User: I'd like to start with the patch of target that this nanobody covers. It combines helix and loop, with greasy and aromatic side chains beside charged ones. The target is a probable Fe(2+)-trafficking protein from Myxococcota, perhaps one domain of it.

Target sequence: MARNVTCIKLGREAEGLEKPPFKGDLGQRVFDNVSKDAWRMWLEHSKMLINEYRLDLTSEQGQRIWMTELEKYFWGDGSELPPEFQPKG

Starting nanobody: QVQLQESGGGLVQPGGSLRLSCAASGSTDGVLVMGWYRQAPGKQRELVAAISINGFTNYADSVKGRFTISRDNAKNTVYLQMNSLKPEDTAVYYCTAGPFISDLDYWGQGTQVTVSS

This is the structural model for those sequences.
Amino acid sequence: MARNVTCIKLGREAEGLEKPPFKGDLGQRVFDNVSKDAWRMWLEHSKMLINEYRLDLTSEQGQRIWMTELEKYFWGDGSELPPEFQPKG
Amino acid sequence: QVQLQESGGGLVQPGGSLRLSCAASGSTDGVLVMGWYRQAPGKQRELVAAISINGFTNYADSVKGRFTISRDNAKNTVYLQMNSLKPEDTAVYYCTAGPFISDLDYWGQGTQVTVSS
């Protein structure tokens, strides 16, 4: 059953997610404000960040960084690729 | 949503090997961590192994050195190679998936692994 949200990323009404993508306040905020299409855009962007930052999503710290970048992507200055001086790896 | 299809369970003698497979289908874009939990009779579910989309792994101490988790991202499939099996490994093994190890919302139906003489 489709529902619409005023999508913060697209700036218009669009089909929302069927449920919060994860538990907690941020997951609920995404559910309320982010469309399916914008969520898919974030997921593709986040896979680049996971690789560049070498995030360990099996760890609590990796999860926290991913959520920080998510919040920046939708409500901040946008998510960005790792800093140019980052450790090479 | 996400559907998880397990295969590869069965009966094996102590010291033997099995390989479990689990394929994820549906809306898999958010499947960043996949893994395996197990539940023996009368016990709580416990993490066996997890692997992130970029290859980081997390193993329970009881299986380190004996089990190896791997994944094929193109197929959204995770594998658990179980070597040197012990009777204590007898359990139902559940494939799990989600964005984080702490938020694995999708679970398979489970596959029985029985290790006995």
């Amino acid at each position: 059953m489709a529902r619409n949200v005023t999508c913060i990323k697209l700036g218009r009404e669009a089909e929302g997610l069927e449920k919060p993508p994860f538990k907690g306040d941020l997951g609920q905020r995404v559910f309320d404000n982010v469309s399916k299409d914008a969520w898919r855009m974030w997921l593709e962007h986040s896979k680049m960040l996971i690789n560049e930052y070498r995030l360990d999503l099996t760890s609590e710290q990796g999860q926290r960084i991913w959520m920080t970048e998510l919040e920046k992507y939708f409500w901040g200055d946008g998510s960005e690729l790792p800093p140019e001086f980052q450790p090479k790896g | 949503q996400v559907q998880l299809q397990e295969s590869g369970g069965g009966l094996v003698q102590p010291g033997g090997s099995l390989r479990l497979s689990c394929a994820a289908s549906g809306s898999t874009d958010g499947v960043l961590v996949m893994g395996w939990y197990r539940q023996a009779p009368g016990k709580q579910r416990e993490l066996v192994a997890a692997i992130s989309i970029n290859g980081f792994t997390n193993y329970a101490d009881s299986v380190k050195g004996r089990f190896t988790i791997s994944r094929d991202n193109a197929k959204n499939t995770v594998y658990l190679q179980m070597n040197s099996l012990k009777p204590e490994d007898t359990a139902v093994y559940y494939c799990t998936a989600g964005p984080f190890i702490s938020d694995l919302d999708y679970w398979g139906q489970g596959t029985q692994v029985t290790v006995s003489s």

What does each side bring to the contact?

Model: On the target, helix residues W39, L43, K47, I50, Q63, W66 and M67 line up with loop residues P21, F22, R54, L55, D56, L57 and T58. R40 and E44 add charge at one edge. The binder meets them with three loops: L32 and V33 from CDR1, I53, N54 and F56 from CDR2, and F100 to D103 from CDR3. These structures and binding effects all come from computation, not from experiment. Each change is made on the running best, and replaces it only if predicted to bind better.

User: The first design is L to T at position 32, in CDR1. The binder's L32 lies against the target's I50, L57 and W66. Is this change likely to be harmful to binding?

Model: Yes, it is predicted to be harmful, so L32 stays. The model gives T32 no placement clear enough to read. Threonine is smaller and more polar, so it probably covers this greasy patch less well.

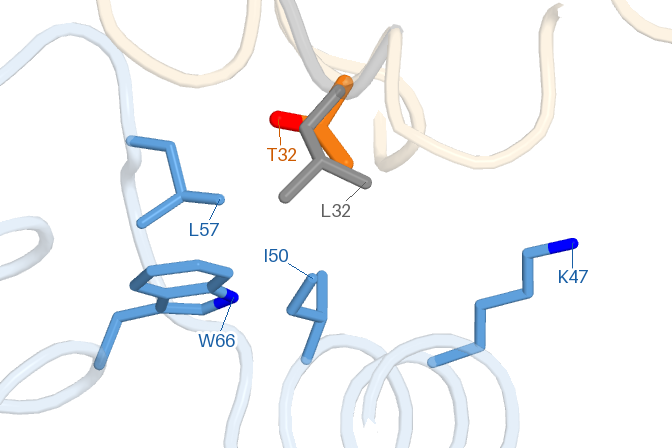
L to T at position 32 of the binder, with the target's K47, I50, L57 and W66; the old side chain is gray, the new one orange and the target blue. In every panel, a dashed line is a polar contact in that particular model; the description keeps to bonds found in a majority of the models.

User: Next come two changes together: N to S at position 58, at the edge of CDR2, and F to L at position 100, in CDR3. N58 only grazes the target's T58, while F100 rests on F22, Q63, W66 and M67. What verdict would you give the pair?

Model: Favourable; predicted binding goes up, and both changes carry forward. S58 still grazes T58, and L100 reaches the same four residues as F100. Elsewhere, D29 gains a salt bridge with the target's R40, and the backbone of I101 gains an H-bond to Q63. Leucine evidently suits this greasy site, but the credit can't be divided between the two changes.

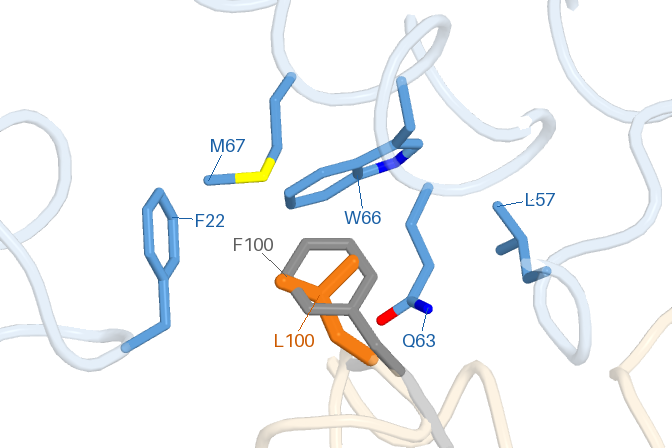
F to L at position 100 of the binder, beside the target's F22, L57, Q63, W66 and M67.

User: I would like to ask, if you don't mind, whether F to G at position 56 with S to E at position 102 is bad news for binding. In CDR2, F56 lies against the target's R54, L55 and D56. In CDR3, S102 H-bonds to Q63 through both backbone and side chain.

Model: Yes, it's bad news by prediction, and neither change is kept. G56 merely grazes D56 and T58, and E102 merely grazes Q63. A new H-bond from S52 to the backbone of L57 doesn't make up for it. The likely cause is lost contact at both sites, though the shares are unknown.

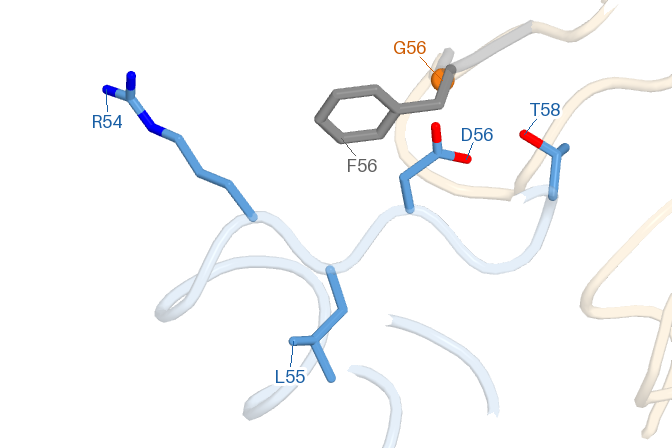
F to G at position 56 of the binder, with the target's R54, L55, D56 and T58.

User: Say what D to L at position 29 and G to K at position 30 do to the interaction. Both are in CDR1. D29 has its salt bridge with R40 and a backbone H-bond to K47, though it also sits near the like-charged E44. G30 only brushes L43.

Model: Together they are predicted to loosen it badly, so D29 and G30 remain. Neither new side chain gets a readable placement. Leucine can't form the salt bridge with R40, which may contribute, but the pair doesn't show which change matters more.

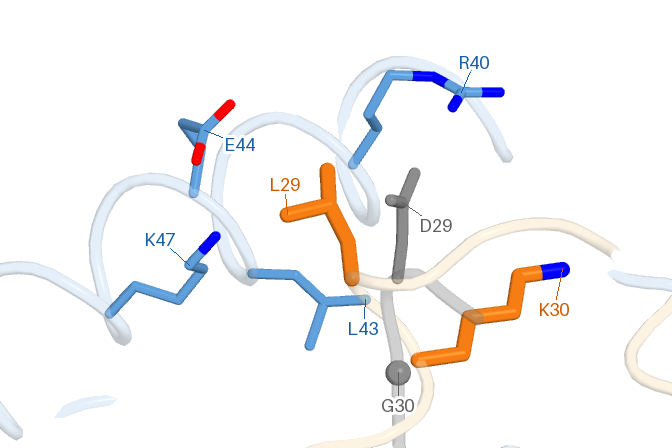
D to L at position 29 and G to K at position 30 of the binder, near the target's R40, L43, E44 and K47.

User: Does G to K at position 30, now paired with D to E at position 105, compromise binding relative to the running best? D105, late in CDR3, just touches the target's K19 and P21.

Model: Yes, the prediction is weaker binding, and the running best stands. Yet K30 now lies along L43 and E105 against K19, so both residues gain contact. The contacts don't explain the loss.

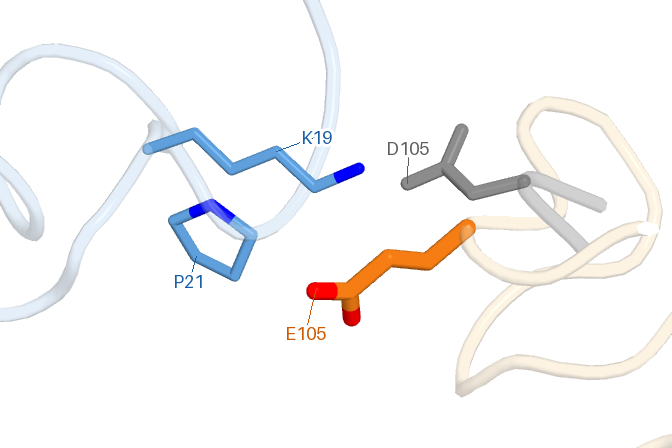
D to E at position 105 of the binder, facing the target's K19 and P21.

User: Back to CDR2, with F to V at position 56 alone. The phenylalanine covers the target's R54, L55 and D56. Is the change likely to be harmful?

Model: Yes, likely harmful in the model, so F56 stays. V56 keeps only D56. A50 now meets T58 and S52 meets L57, but L100 loses M67 and L32 loses K47. Valine's smaller side chain probably covers too little here.

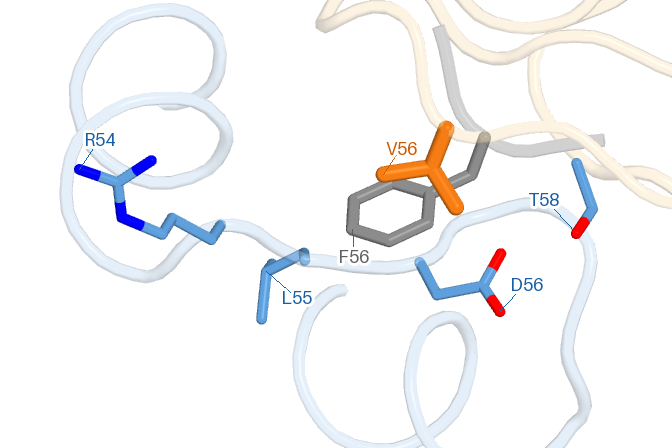
F to V at position 56 of the binder, with the target's R54, L55, D56 and T58.

User: What verdict would you give F to I at the same position, where the phenylalanine again has R54, L55 and D56 to lose?

Model: Neutral; predicted binding is flat, and F56 is retained. I56 also keeps only D56, while A50 and S58 close on T58 and S52 on L57. L32 gives up I50. Isoleucine is bulkier than valine, which may be why it holds up better, though the contacts of the two are much alike.

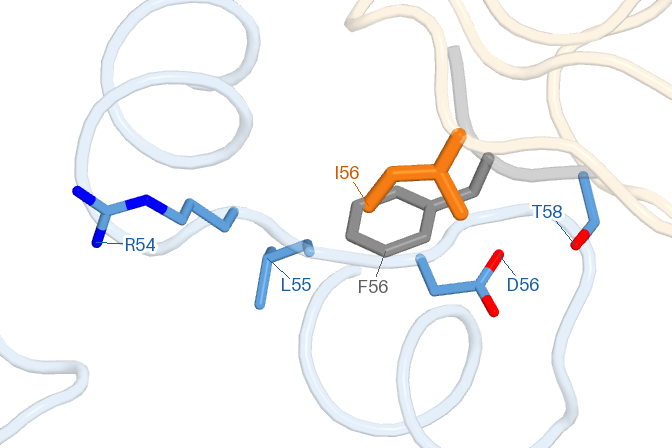
F to I at position 56 of the binder, beside the target's R54, L55, D56 and T58.

User: I'd like to ask whether L to S at position 32 with S to F at position 52 is bad news for the binder. L32 now lies against K47, I50, L57 and W66, while S52, in CDR2, barely meets L57 and T58.

Model: Yes, very bad news by prediction, and both are dropped. Neither new residue has a placement worth reading. Small, polar serine is a poor substitute for leucine on a greasy patch, but the bulky phenylalanine may be just as much to blame.

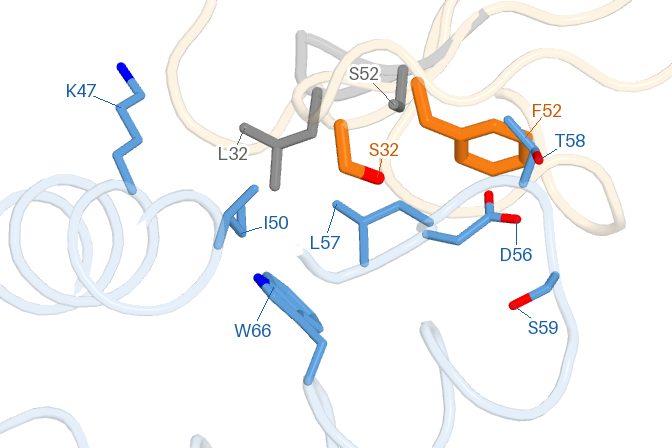
L to S at position 32 and S to F at position 52, laid onto the earlier design's pose, near the target's K47, I50, L57, T58 and W66.

User: Say what N to S at position 54 and F to Q at position 56 do to the interaction. N54's side chain H-bonds to the backbone of the target's I50 and L55 and lies on I50; F56 covers R54, L55 and D56.

Model: They are expected to loosen it, so N54 and F56 stay. S54 just grazes I50 and L55, Q56 keeps only D56, and L32 loses I50. Serine's shorter side chain probably can't keep N54's H-bonds, but the pair leaves each share open.

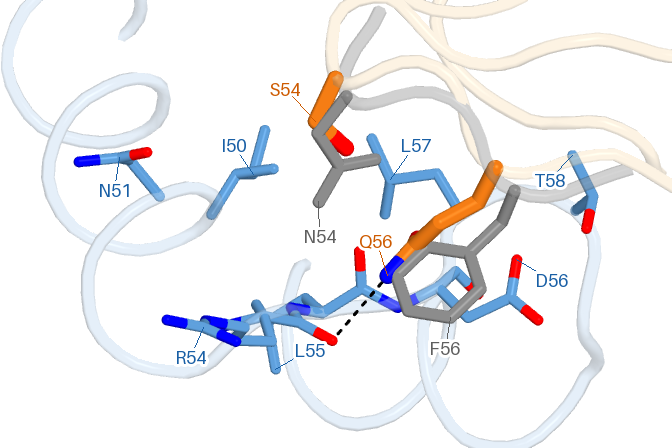
N to S at position 54 and F to Q at position 56 of the binder, with the target's I50, R54, L55 and D56.

User: Does L to N at position 100 compromise binding relative to the running best? L100 sits among F22, Q63, W66 and M67.

Model: Yes, the model has it binding less well, and L100 is kept. N100 holds on to Q63 alone, and the backbone of I101 loses its H-bond to Q63. A polar side chain probably fits poorly among these greasy neighbours.

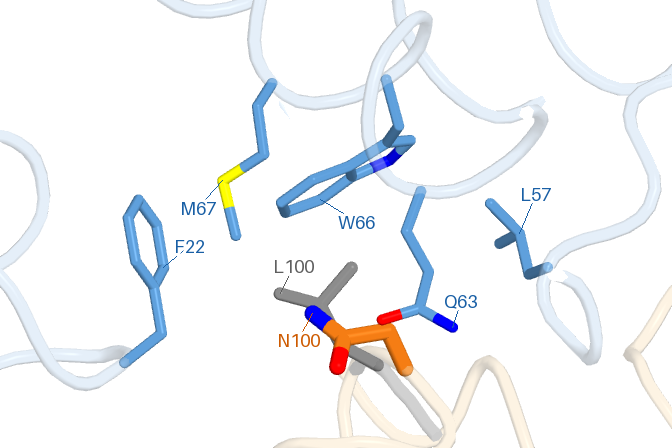
L to N at position 100 of the binder, among the target's F22, L57, Q63, W66 and M67.

User: Is L to H at position 100 likely to be harmful, given those same four contacts?

Model: Yes, likely harmful, according to the prediction, so leucine remains. H100 keeps Q63 and W66 but not F22 or M67, and I101 again loses its backbone H-bond to Q63. Histidine's ring is still more polar than leucine, which fits the result with asparagine.

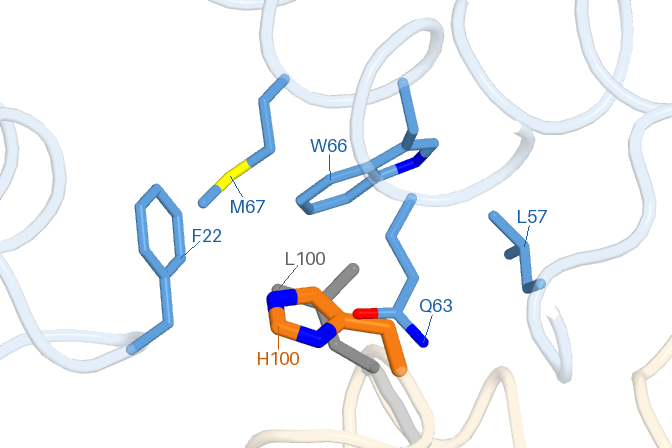
L to H at position 100 of the binder, among the target's F22, L57, Q63, W66 and M67.

User: What verdict would you give D to W at position 103, in CDR3? D103 rests on the target's F22, and its side chain H-bonds to the backbone of K23.

Model: Neutral; binding is predicted to be flat, and D103 stays. W103 lies on P21 and F22 and H-bonds to the backbone of P21 instead. I101 loses its contact with Q63. The broad aromatic surface may simply offset what the aspartate gave.

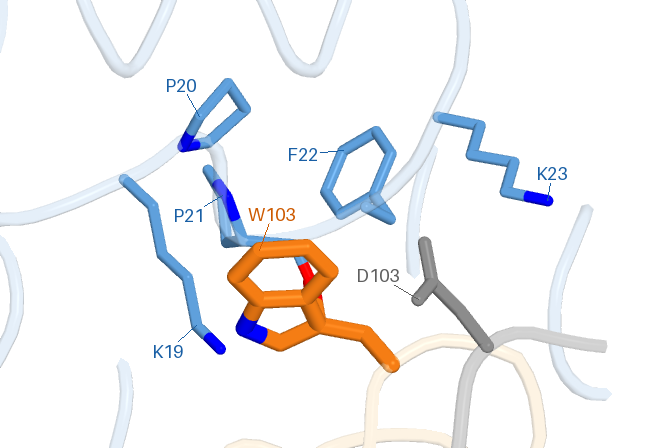
D to W at position 103 of the binder, with the target's P21, F22 and K23.

User: I would like to ask whether P to L at position 99 is bad news for binding. P99, in CDR3, rests on W66.

Model: No, it's good news: the predicted gain is large, and L99 joins the running best. L99 meets P21 as well as W66, and D103 adds K23. D29 loses its salt bridge with R40, so that link isn't essential to the gain. Leucine's longer, flexible greasy side chain probably suits this site better.

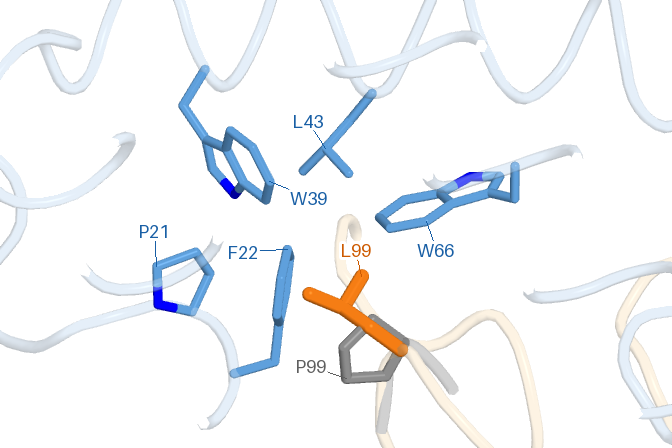
P to L at position 99 of the binder, near the target's P21, F22, W39, L43 and W66.

User: Say what V to I at position 33, in CDR1, does to the interaction. V33 lies against L57.

Model: Nothing notable; the interaction is predicted to hold, and V33 stays. I33 keeps L57 and adds T58. One more carbon on an already greasy side chain seems to matter little.

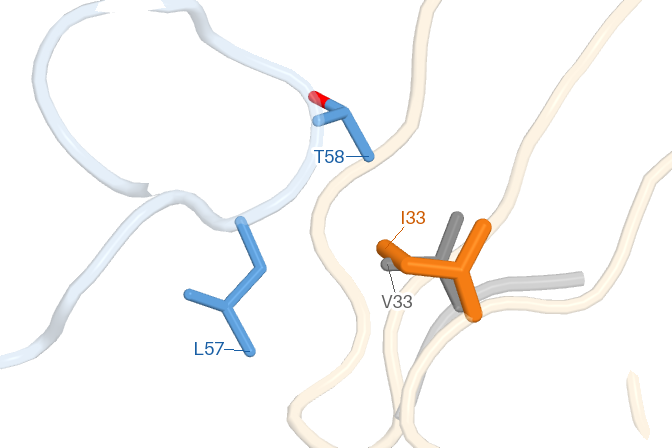
V to I at position 33 of the binder, with the target's L57 and T58.

User: Does G to S at position 30 compromise binding relative to the running best? The glycine only skims L43.

Model: No, it is predicted to match it, and G30 remains. S30 skims L43 in the same way, so a small side chain here probably has little to act on.

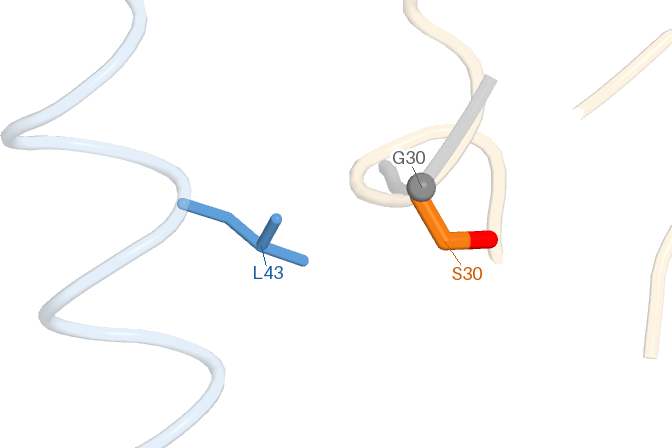
G to S at position 30 of the binder, beside the target's L43.

User: Is D to V at position 103 likely to be harmful? D103 now touches F22 and K23, with its side chain H-bonded to the backbone of K23.

Model: No, likely beneficial: the model predicts better binding, and V103 carries forward. V103 gives up K23 but keeps F22. L99 gains W39, L100 trades F22 for L57, and I101 swaps its H-bond to Q63 for a backbone-to-backbone one with L57. A greasy side chain probably suits F22 better than a charged one.

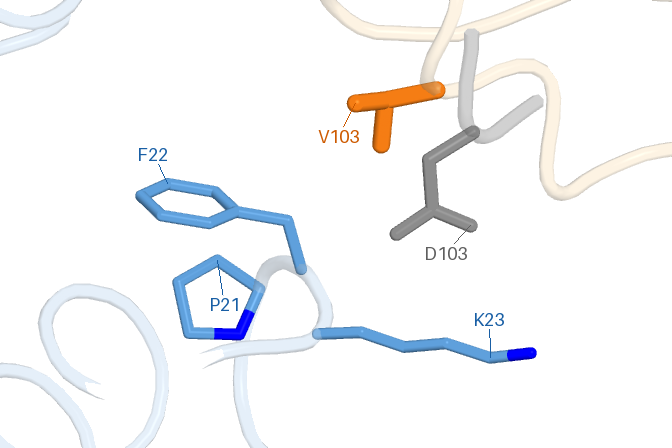
D to V at position 103 of the binder, with the target's P21, F22 and K23.

User: What verdict would you give D to E at position 29? D29 now has just its backbone H-bond to K47.

Model: Neutral; predicted binding is flat, so D29 stays. E29 keeps that H-bond and forms a salt bridge with R40, but L99 loses P21 and W39. The gain and the losses may cancel out.

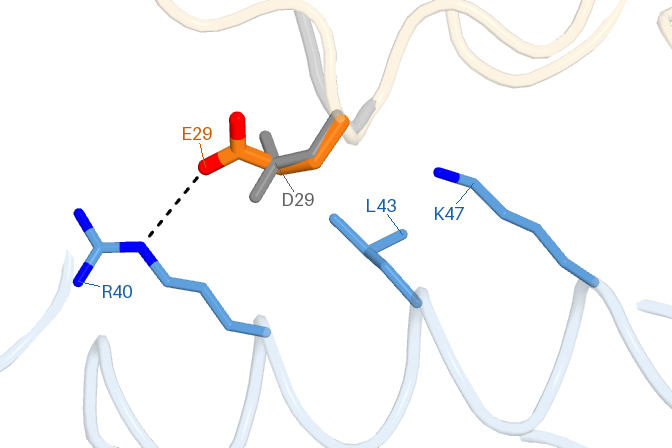
D to E at position 29 of the binder, near the target's R40, L43 and K47.

User: I'd like to ask whether L to V at position 32 is bad news. L32 rests on K47, L57 and W66.

Model: Yes, the predicted loss is large, and L32 stays. V32 only skims I50 and L57, L99 loses P21 and W39, and L100 loses M67. Valine is greasy too, so its smaller size is the likely problem.

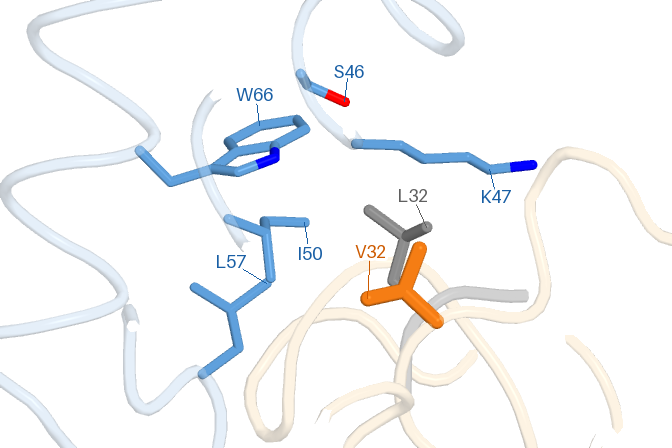
L to V at position 32 of the binder, with the target's S46, K47, I50, L57 and W66.

User: Last, say what A to T at position 50 and S to Q at position 52 do together. Both are in CDR2, where A50 brushes T58 and S52 brushes L57 and T58.

Model: They are predicted to loosen the interaction, so neither is kept. Locally they gain: T50 lies against T58, and Q52 meets L57 and H-bonds to the backbone of L55 and L57. But D29 loses its backbone H-bond to K47, and L99 loses W39. The new contacts alone would not suggest a loss.

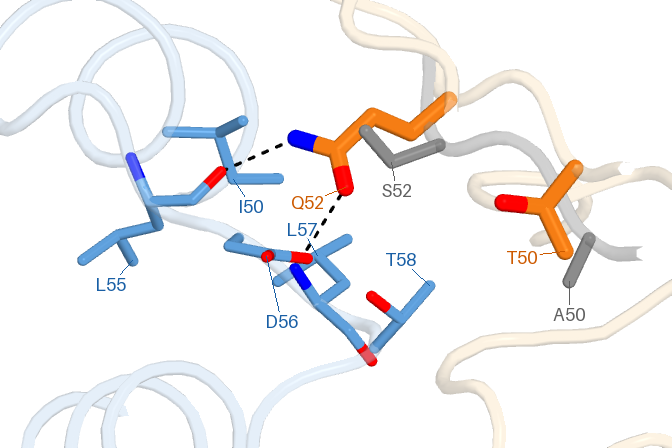
A to T at position 50 and S to Q at position 52 of the binder, facing the target's I50, L55, D56, L57 and T58.

User: So where does the running best end up?

Model: It is the starting nanobody with N58S, F100L, P99L and D103V, predicted to bind far better than the start.

Final design: QVQLQESGGGLVQPGGSLRLSCAASGSTDGVLVMGWYRQAPGKQRELVAAISINGFTSYADSVKGRFTISRDNAKNTVYLQMNSLKPEDTAVYYCTAGLLISVLDYWGQGTQVTVSS

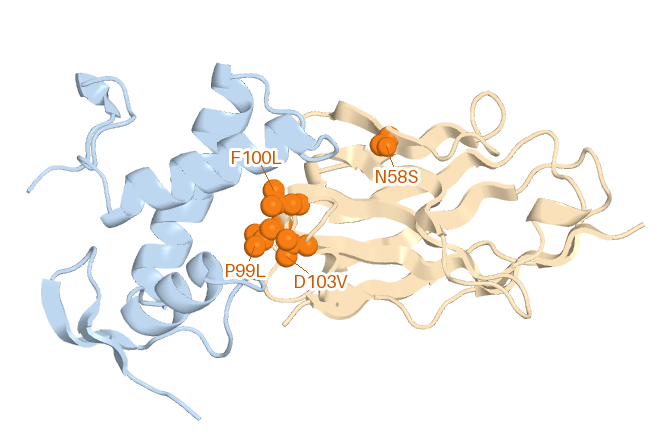
The whole final complex, with the target in pale blue, the binder in pale orange and the side chains that differ from the start as orange spheres.

User: What does this target want from a binder?

Model: The predictions favor greasy side chains of the right size around W66, L57 and F22. Position 32 wants leucine: valine and threonine both lose. Position 100 also favors leucine over asparagine or histidine, though its advantage over phenylalanine was seen only alongside N58S. Leucine at 99 clearly beats proline, and valine at 103 beats aspartate.

Position 56 wants bulk: phenylalanine or isoleucine, not valine. Keeping N54 and S102 for their H-bonds looks prudent, but their replacements were tried only in pairs. Position 33 accepts valine or isoleucine, and 29 accepts aspartate or glutamate.

Avoid small or polar side chains at 32 and polar ones at 100. Be wary of lysine at 30 and of larger residues at 50 and 52; they appear only in losing pairs, so the blame is unsettled. And don't judge a change by its new contacts alone, since some designs gain them and are still predicted to bind worse.